Scientist: This site on the Transglycosylase SLT domain-containing protein mixes aromatic and other greasy side chains with lysines and arginines. How does a minibinder cover the nonpolar surface while accommodating all that positive charge?

The target sequence is MLDKKQVRNVINDVLQKMGEKYASKEAIELVYNTGLVESKYVYLMQKGGNNVARGFWQIEPWTSVDAINNYLAYRPDLMKTVAKAANLDWKYFTDPNEDDWRFILTTNIAAQIAMCRVHYRRVPKRLPKTLDEQANYWKDFYNTAKGAGTPEKFVEMVKKYG

The starting binder is MVKVSPAFIEEIREAARNAKNPNDRKFLEKTLAELARDDDKVVDPEFFEAAIRIVIRNAERGDHEVYGSIDDDDEDY

A model of the two together, with the target as the first chain:
């Protein structure tokens, strides 16, 4: 299991590079707790299921391509800062594909963090402040109805390993 | 900041006129208005053009959904 303080520091560094408004205390904690619940910061590939999700934040490559084409392209300044924060050539954003993003989401922690933050930014709601609010927010907008997770499991994981 | 080519500004204008999705038309019209306020200048025109070409393709197809409002970009709680 990765060091909690180091993971939080890396999240802060990446979100600060995206811009100050993406790096609130609430954003850092939500991104940290999401990665903790999704992978325990132990595994980089999906366990079970169809083995599609990648990285500590368990992001599916098609969702990153979708976020680029249907969210970031409408926000060119943000797309440029995400590419910079993830230390990625801008071609991965202007001509995205799932094979490239499968590799990126497996090997690049900064890209995983940035794209996790982008996913929550697409939700037109204030970020949660309490653990219970985070659990419901994660279930509704990250794990969703098709995912196997529950808000109760989120809370248990954060209390045990957080 | 560097000037965006007049030819590409016309591409944006044509894409807005022909957009199948009202949200894409609104975005492209807002983009044109912002360019005009900044004398058609952007920080990185090659990056800007590549990103906007994705939007132009979306506007032509009209079969996508944009999640989140463009107007919500200034709010981050």
């Amino acid at each position: 299991m990765l060091d909690k303080k180091q993971v939080r520091n890396v999240i802060n560094d990446v979100l600060q590079k995206m811009g100050e408004k993406y790096a609130s205390k609430e954003a850092i904690e939500l991104v940290y707790n999401t990665g903790l619940v999704e992978s325990k910061y132990v595994y980089l590939m999906q366990k079970g299921g169809n083995n599609v999700a990648r990285g500590f934040w368990q992001i599916e490559p098609w969702t990153s391509v979708d976020a680029i084409n249907n969210y970031l392209a409408y926000r060119p300044d943000l797309m440029k800062t995400v590419a910079k924060a993830a230390n990625l050539d801008w071609k991965y954003f202007t001509d995205p594909n799932e094979d490239d993003w499968r590799f990126i989401l497996t090997t690049n922690i900064a890209a995983q963090i940035a794209m996790c933050r982008v996913h929550y930014r697409r939700v037109p709601k204030r970020l949660p402040k309490t653990l219970d609010e985070q659990a419901n927010y994660w279930k509704d907008f990250y794990n969703t109805a098709k995912g196997a997770g529950t808000p109760e499991k989120f809370v248990e994981m954060v209390k045990k390993y957080g | 900041m560097v000037k965006v080519s007049p030819a590409f500004i016309e591409e944006i204008r044509e894409a807005a006129r022909n957009a199948k999705n009202p949200n894409d038309r609104k975005f492209l019209e807002k983009t044109l208005a912002e360019l005009a306020r900044d004398d058609d200048k952007v920080v990185d025109p090659e990056f800007f053009e590549a990103a906007i070409r994705i939007v132009i393709r979306n506007a032509e197809r009209g079969d996508h959904e944009v999640y989140g409002s463009i107007d919500d970009d200034d709010e981050d709680y």

Colleague: All the structures and binding effects here are inferred by computation, not observed. In the starting model, the binder's third helix lies against target residues including A73, Y74 and W90. Its second helix also reaches Y74, and its acidic tail runs past the target's R75 and R121.

Scientist: Take D44E/D76F. Binder D44 forms a salt bridge with target K80, and D76, in the tail, grazes target L127.

Colleague: That variant underperforms the starting design in silico. F76 packs against target P124, K125 and R126 and makes a backbone hydrogen bond to R121. But E44 loses the bridge, the pose shifts, and binder F47 leaves target M79, K80 and W90. Those losses may outweigh the ring's new contacts.

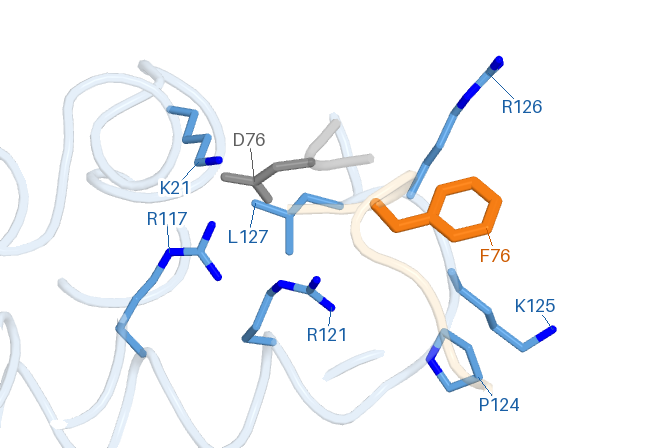
D76F near target R121, P124, K125 and R126, with the old side chain gray, the new one orange and target residues blue. In every panel, a dashed line is a polar contact in that particular model; the description keeps to bonds found in a majority of the models.

Scientist: What about F47L/V55M in the third helix? F47 rests on target M79, K80 and W90, and V55 on target A73 and Y74.

Colleague: It underperforms by a wide margin in silico. L47 reaches the same residues, but M55 keeps only Y74, and binder D44's salt bridge disappears. Leucine may fill the patch less well than a flat ring, or methionine may be too long for its spot.

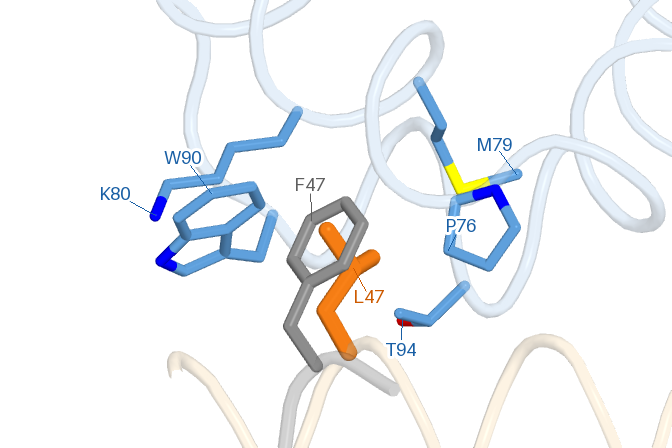
F47L beside target M79, K80 and W90.

Scientist: And Y67D/D73Y in the tail? Y67 lies on target R122, V123 and P124. D73 pairs with target R75 and makes backbone hydrogen bonds to K21 and R121.

Colleague: The prediction is essentially unchanged, so the starting design stays. D67 gains a salt bridge to R122, while Y73 keeps just the backbone bond to R121. The new charge pair may offset what is lost.

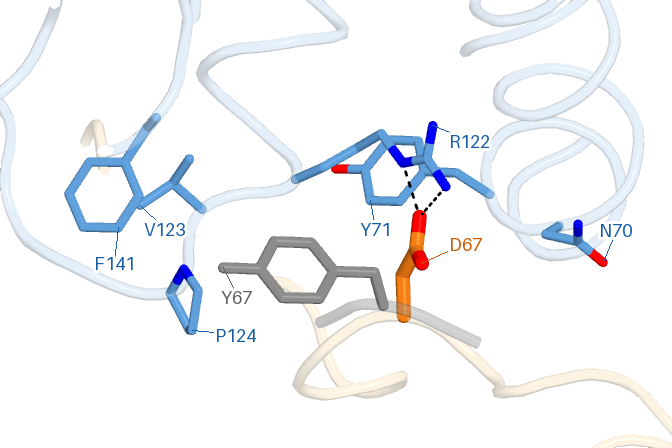
Y67D near target R122, V123 and P124.

Scientist: D40N removes a charge from a binder loop residue with no lasting target contact. Does that register?

Colleague: It comes out level in silico and is not kept. N40 makes no lasting contact either, so this charge seems to matter little.

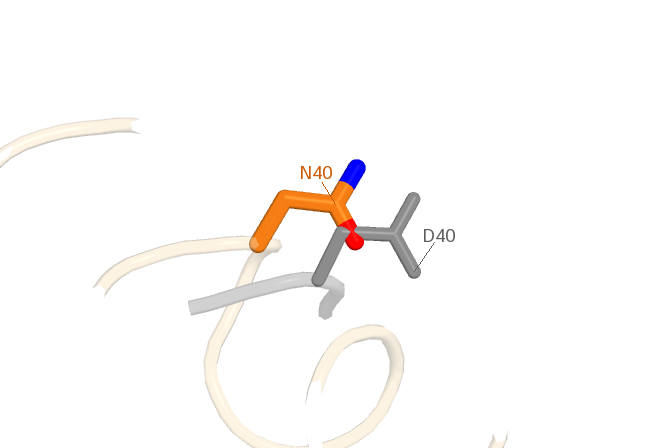
D40N, with no target residue near enough to draw.

Scientist: Consider H64Y/V66I, just after the third helix. H64 leans on target N70 and hydrogen-bonds to Y74, which V66 also touches.

Colleague: This one underperforms severely in silico, and the binder has no reliable placement. Both side chains grow, so crowding around Y74 is possible, but there are no dependable contacts to check that against.

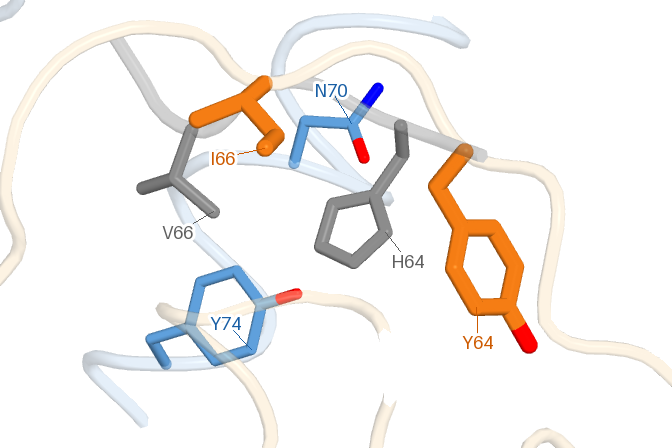
H64Y/V66I beside target N70 and Y74.

Scientist: How does F47R/E65K fare? F47 covers target M79, K80 and W90, while E65 only brushes target N70.

Colleague: It underperforms in silico. R47 retains K80 and W90 but loses M79, K65 still only brushes N70, and binder D44's bridge breaks. Arginine probably suits a greasy patch next to a lysine poorly, though both replacements add positive charge near a basic site.

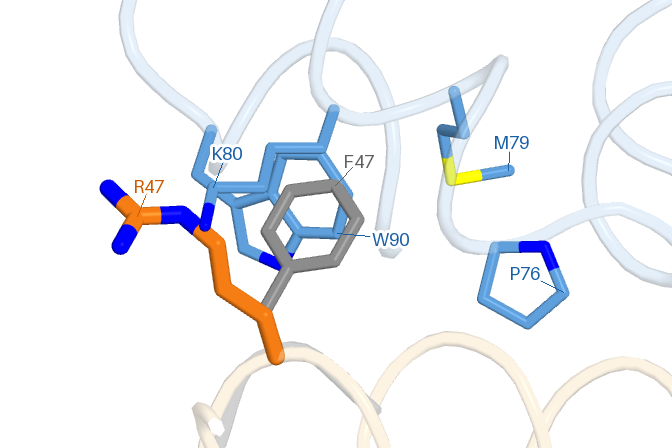
F47R among target P76, M79, K80 and W90.

Scientist: Then N58H/Y67F. N58, on the third helix, hydrogen-bonds to target Y74 and the backbone of N69. Y67 contacts the target's R122 to P124 stretch.

Colleague: In silico, the pair underperforms. H58 keeps the bond to Y74 but merely packs against N69, and F67 leaves its stretch, only skimming target R75. Asparagine's small amide may fit the two partners better than a ring does, though the displaced F67 could also be responsible.

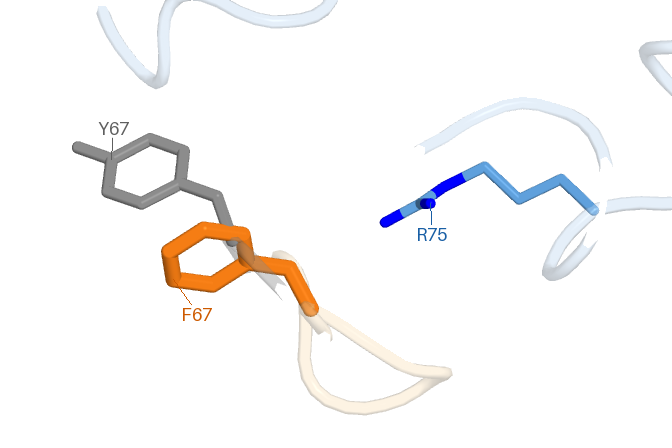
Y67F near target R75, with the old binder laid onto the new pose.

Scientist: What happens with V66P/D76Y? V66 touches target Y74, and D76 has only its faint contact with target L127.

Colleague: It outperforms the starting design in silico and becomes the best design so far. P66 has no stable contact, but Y76 lies along target P124, K125 and R126, with a backbone hydrogen bond to R121. Binder Y77 now sits against target K21 and Y22. A ring can cover proline and the hydrocarbon stems of basic residues, and P66 may stiffen the tail. F76 made the same contacts in a variant that fell behind, so the accompanying replacement or tyrosine's hydroxyl may matter too.

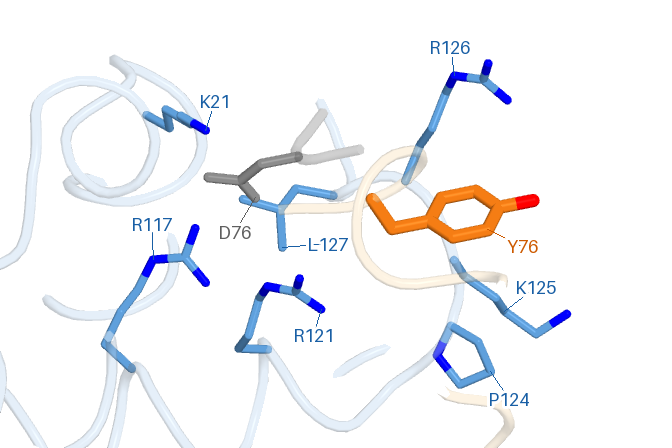
D76Y alongside target R121, P124, K125 and R126.

Scientist: On that background, take F27L/F47W. F27, in the second helix, packs against target Y74. F47 now touches target P76, M79, K80 and W90.

Colleague: The variant heavily underperforms in silico, with no trustworthy docked arrangement. Tryptophan may be too bulky for the patch, or leucine may support Y74 poorly. The two effects can't be separated.

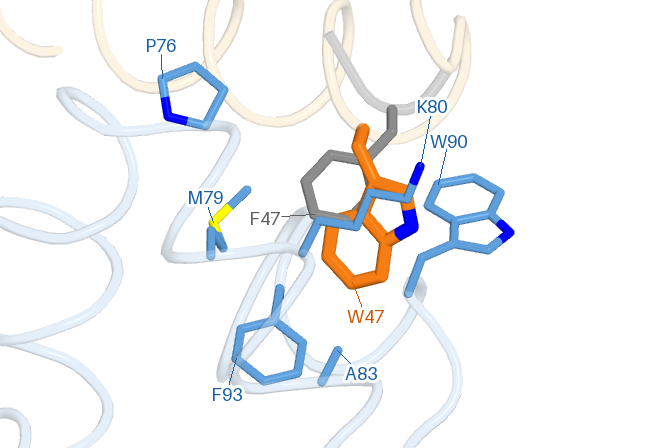
F47W among target P76, M79, K80 and W90.

Scientist: What of D73E/Y76W? D73 has a salt bridge to target R75, and Y76 covers target P124 to R126. Both make backbone bonds to R121.

Colleague: It roughly matches the best design so far in silico and isn't adopted. E73 bridges to both R75 and R121 and hydrogen-bonds to target Y71, while W76 covers the same stretch as tyrosine. Either ring seems to serve, and the extra polar contacts bring no evident net gain.

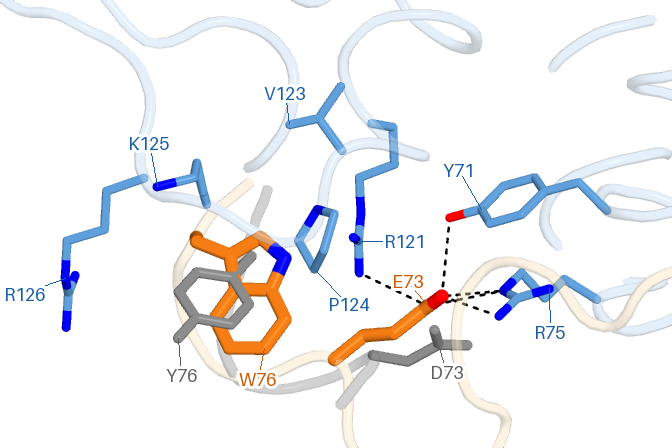
D73E/Y76W near target Y71, R75, R121 and P124 to R126.

Scientist: F47A/Y76Q removes the ring on the target's M79 and W90 patch and the ring along its P124 to R126 stretch. What follows?

Colleague: It underperforms in silico. A47 reaches only target K80 and W90, Q76 finds no steady partner, and binder Y77 loses its hydrogen bonds to target K21 and R117. Reduced nonpolar coverage at one or both places is the likely cause.

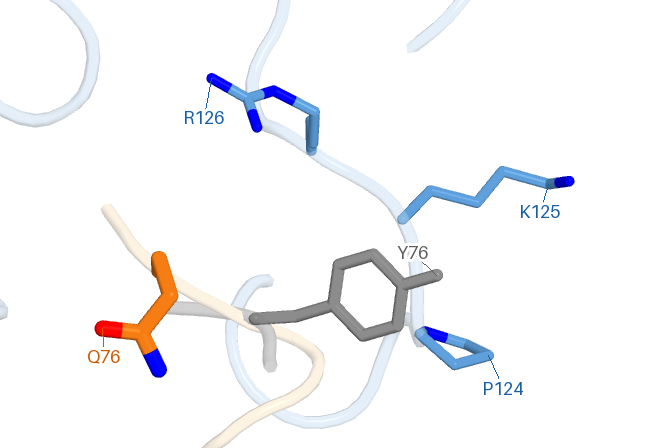
Y76Q beside target P124, K125 and R126.

Scientist: And I70F alone? That tail isoleucine hardly reaches target R75.

Colleague: There is no appreciable change in silico, so I70 stays. F70 does settle against target Y74, but that residue already has several binder neighbours, and another may add little.

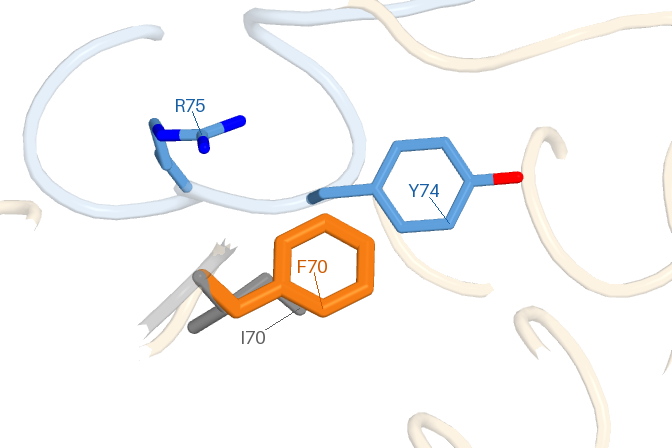
I70F next to target Y74 and R75.

Scientist: How about D24F/I70M? D24, in the second helix, both packs against target Y74 and hydrogen-bonds to it. I70 just skirts target R75.

Colleague: This combination underperforms in silico. Both new side chains contact Y74, and M70 also meets R75, but the hydrogen bonds to Y74 from binder positions 24 and 64 are gone. That suggests this tyrosine needs polar partners as well as greasy cover.

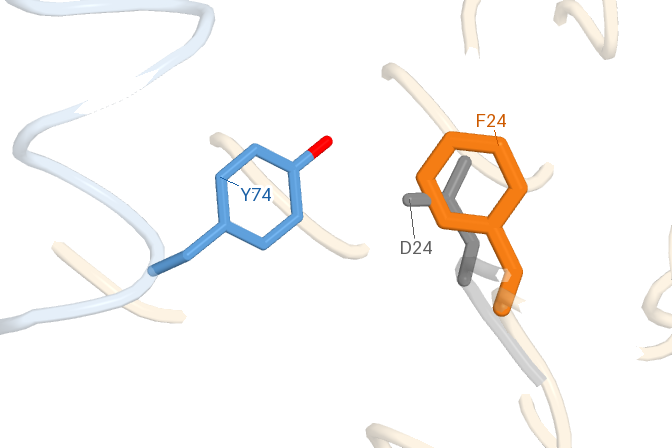
D24F beside target Y74.

Scientist: Now R57Y/N58Y in the third helix. R57 has no persistent target contact, while N58 bonds to target Y74 and the N69 backbone.

Colleague: In silico it underperforms drastically, and no convincing pose emerges. Tyrosine probably can't reproduce the compact amide's bonds, which would fit the result with H58. Neither variant changes position 58 alone, however.

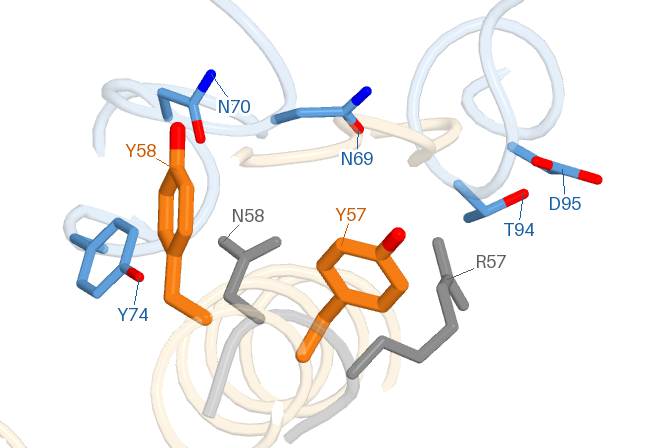
R57Y/N58Y near target N69, N70 and Y74, with the variant laid onto the earlier design's pose.

Scientist: D44K/E46K reverses two charges. D44 pairs with target K80, and E46, on the third helix, rests against target W90. What is the prediction?

Colleague: The reversal underperforms in silico. K46 still lies on W90, but K44 has no stable contact, and binder F47 slips from target P76 toward A83. Losing the bridge and bringing lysines near K80 is a plausible cost. E44 also lost that bridge, so reach may matter as well as charge.

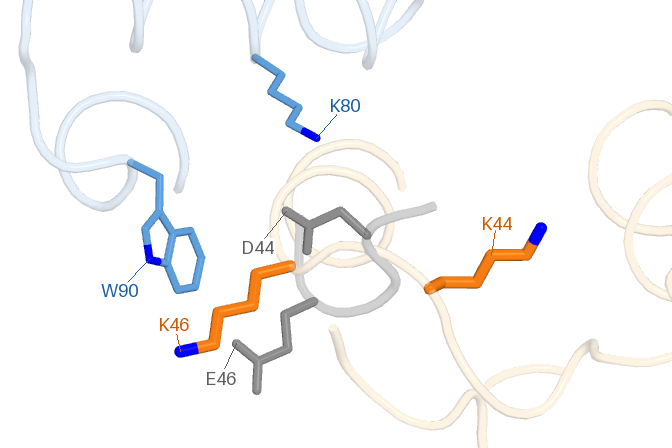
D44K/E46K near target K80 and W90.

Scientist: F27Y adds a hydroxyl to the second-helix ring that packs against target Y74. How does it do?

Colleague: It outperforms the best design so far in silico and is carried forward. Y27 still packs against Y74, with no new hydrogen bond evident, and binder A51 loses touch with target P76. The gain belongs to this single replacement, but the contacts don't explain it.

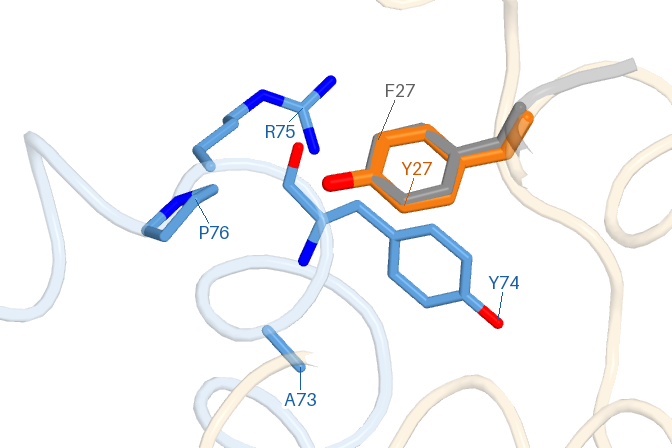
F27Y beside target A73, Y74, R75 and P76.

Scientist: With Y27 in place, consider F47L/Y77D. F47 spans target P76, M79, K80, W90 and T94. The terminal Y77 lies against target K21, Y22 and R121, and hydrogen-bonds to K21 and, through backbone, R117.

Colleague: That variant underperforms sharply in silico. L47 holds only M79 and K80, and D77 trades the ring's packing for salt bridges to R117 and R121. Charge pairs apparently don't make up for the lost coverage. Both variants with L47 fall far behind, though each carries a second replacement.

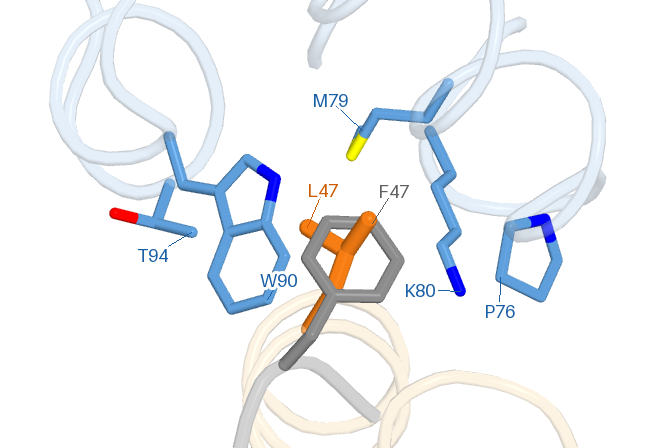
F47L amid target P76, M79, K80, W90 and T94.

Scientist: What about I70F/D73K? I70 lightly touches target Y74 and R75. D73 has salt bridges to target R75 and R121, plus a backbone bond to R121.

Colleague: It outperforms in silico, making it the best design so far. F70 only brushes R75, and K73 only brushes R121. The neighbouring binder D72 takes over, with a salt bridge to R75, a hydrogen bond to target Y71 and a backbone bond to R121. The tail may be settling into a better arrangement. I70F alone was neutral on an earlier background, which hints at K73 or the combination without proving either.

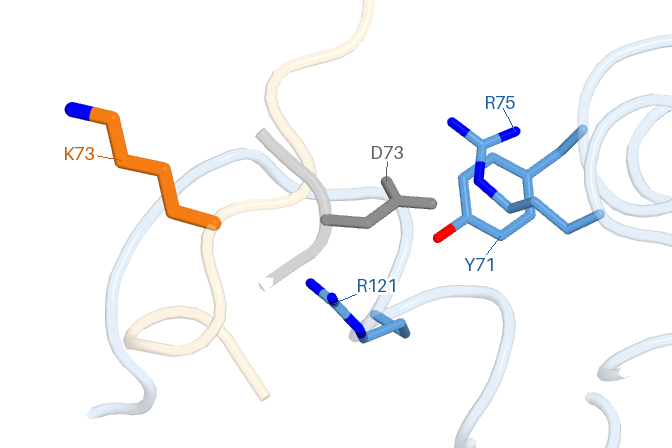
D73K near target Y71, R75 and R121.

Scientist: From there, D72H/Y76G. D72 holds target Y71, R75 and R121, and Y76 covers target P124, K125 and R126.

Colleague: It underperforms by a long way in silico. H72 still engages R121 but loses Y71 and R75. G76 makes a backbone-to-backbone bond with target L127 but has no side chain to pack. The tail probably loosens without its acid and its ring.

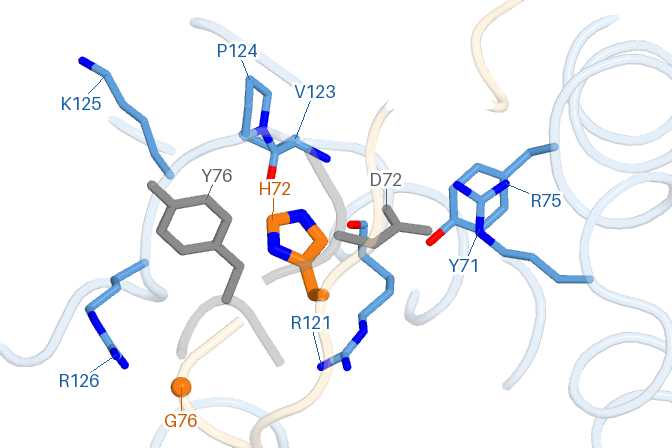
D72H/Y76G near target Y71, R75, R121 and P124 to R126.

Scientist: Which design comes out best overall?

Colleague: The one carrying F27Y/V66P/I70F/D73K/D76Y. It far outperforms the starting design in silico, and its interface is predicted with confidence.

Its sequence is MVKVSPAFIEEIREAARNAKNPNDRKYLEKTLAELARDDDKVVDPEFFEAAIRIVIRNAERGDHEPYGSFDDKDEYY

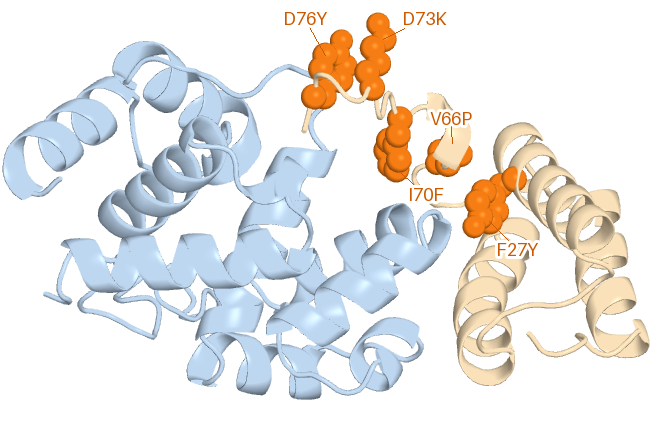
The whole final complex, with the target pale blue, the binder pale orange and side chains that differ from the start as orange spheres.

Scientist: So what does this target want from a binder?

Colleague: The predictions favor phenylalanine at binder position 47, on the target's M79 and W90 patch, with D44 nearby to pair with target K80. Around target Y74 they favor tyrosine at binder position 27, compact hydrogen-bonding groups at D24 and N58, and nonpolar support from I54 and V55.

In the tail, they favor an aromatic residue at position 76 along target P124 to R126, Y77 against target K21 and Y22, and a well-placed acid, here D72, facing target R75. Extra salt bridges are not automatically an advantage.

They argue against replacing F47, putting bulky rings in place of the polar partners of target Y74, reversing the charges near target K80, and stripping the tail's terminal rings. Most of that evidence comes from paired replacements, so the overall pattern is firmer than the case for any one position.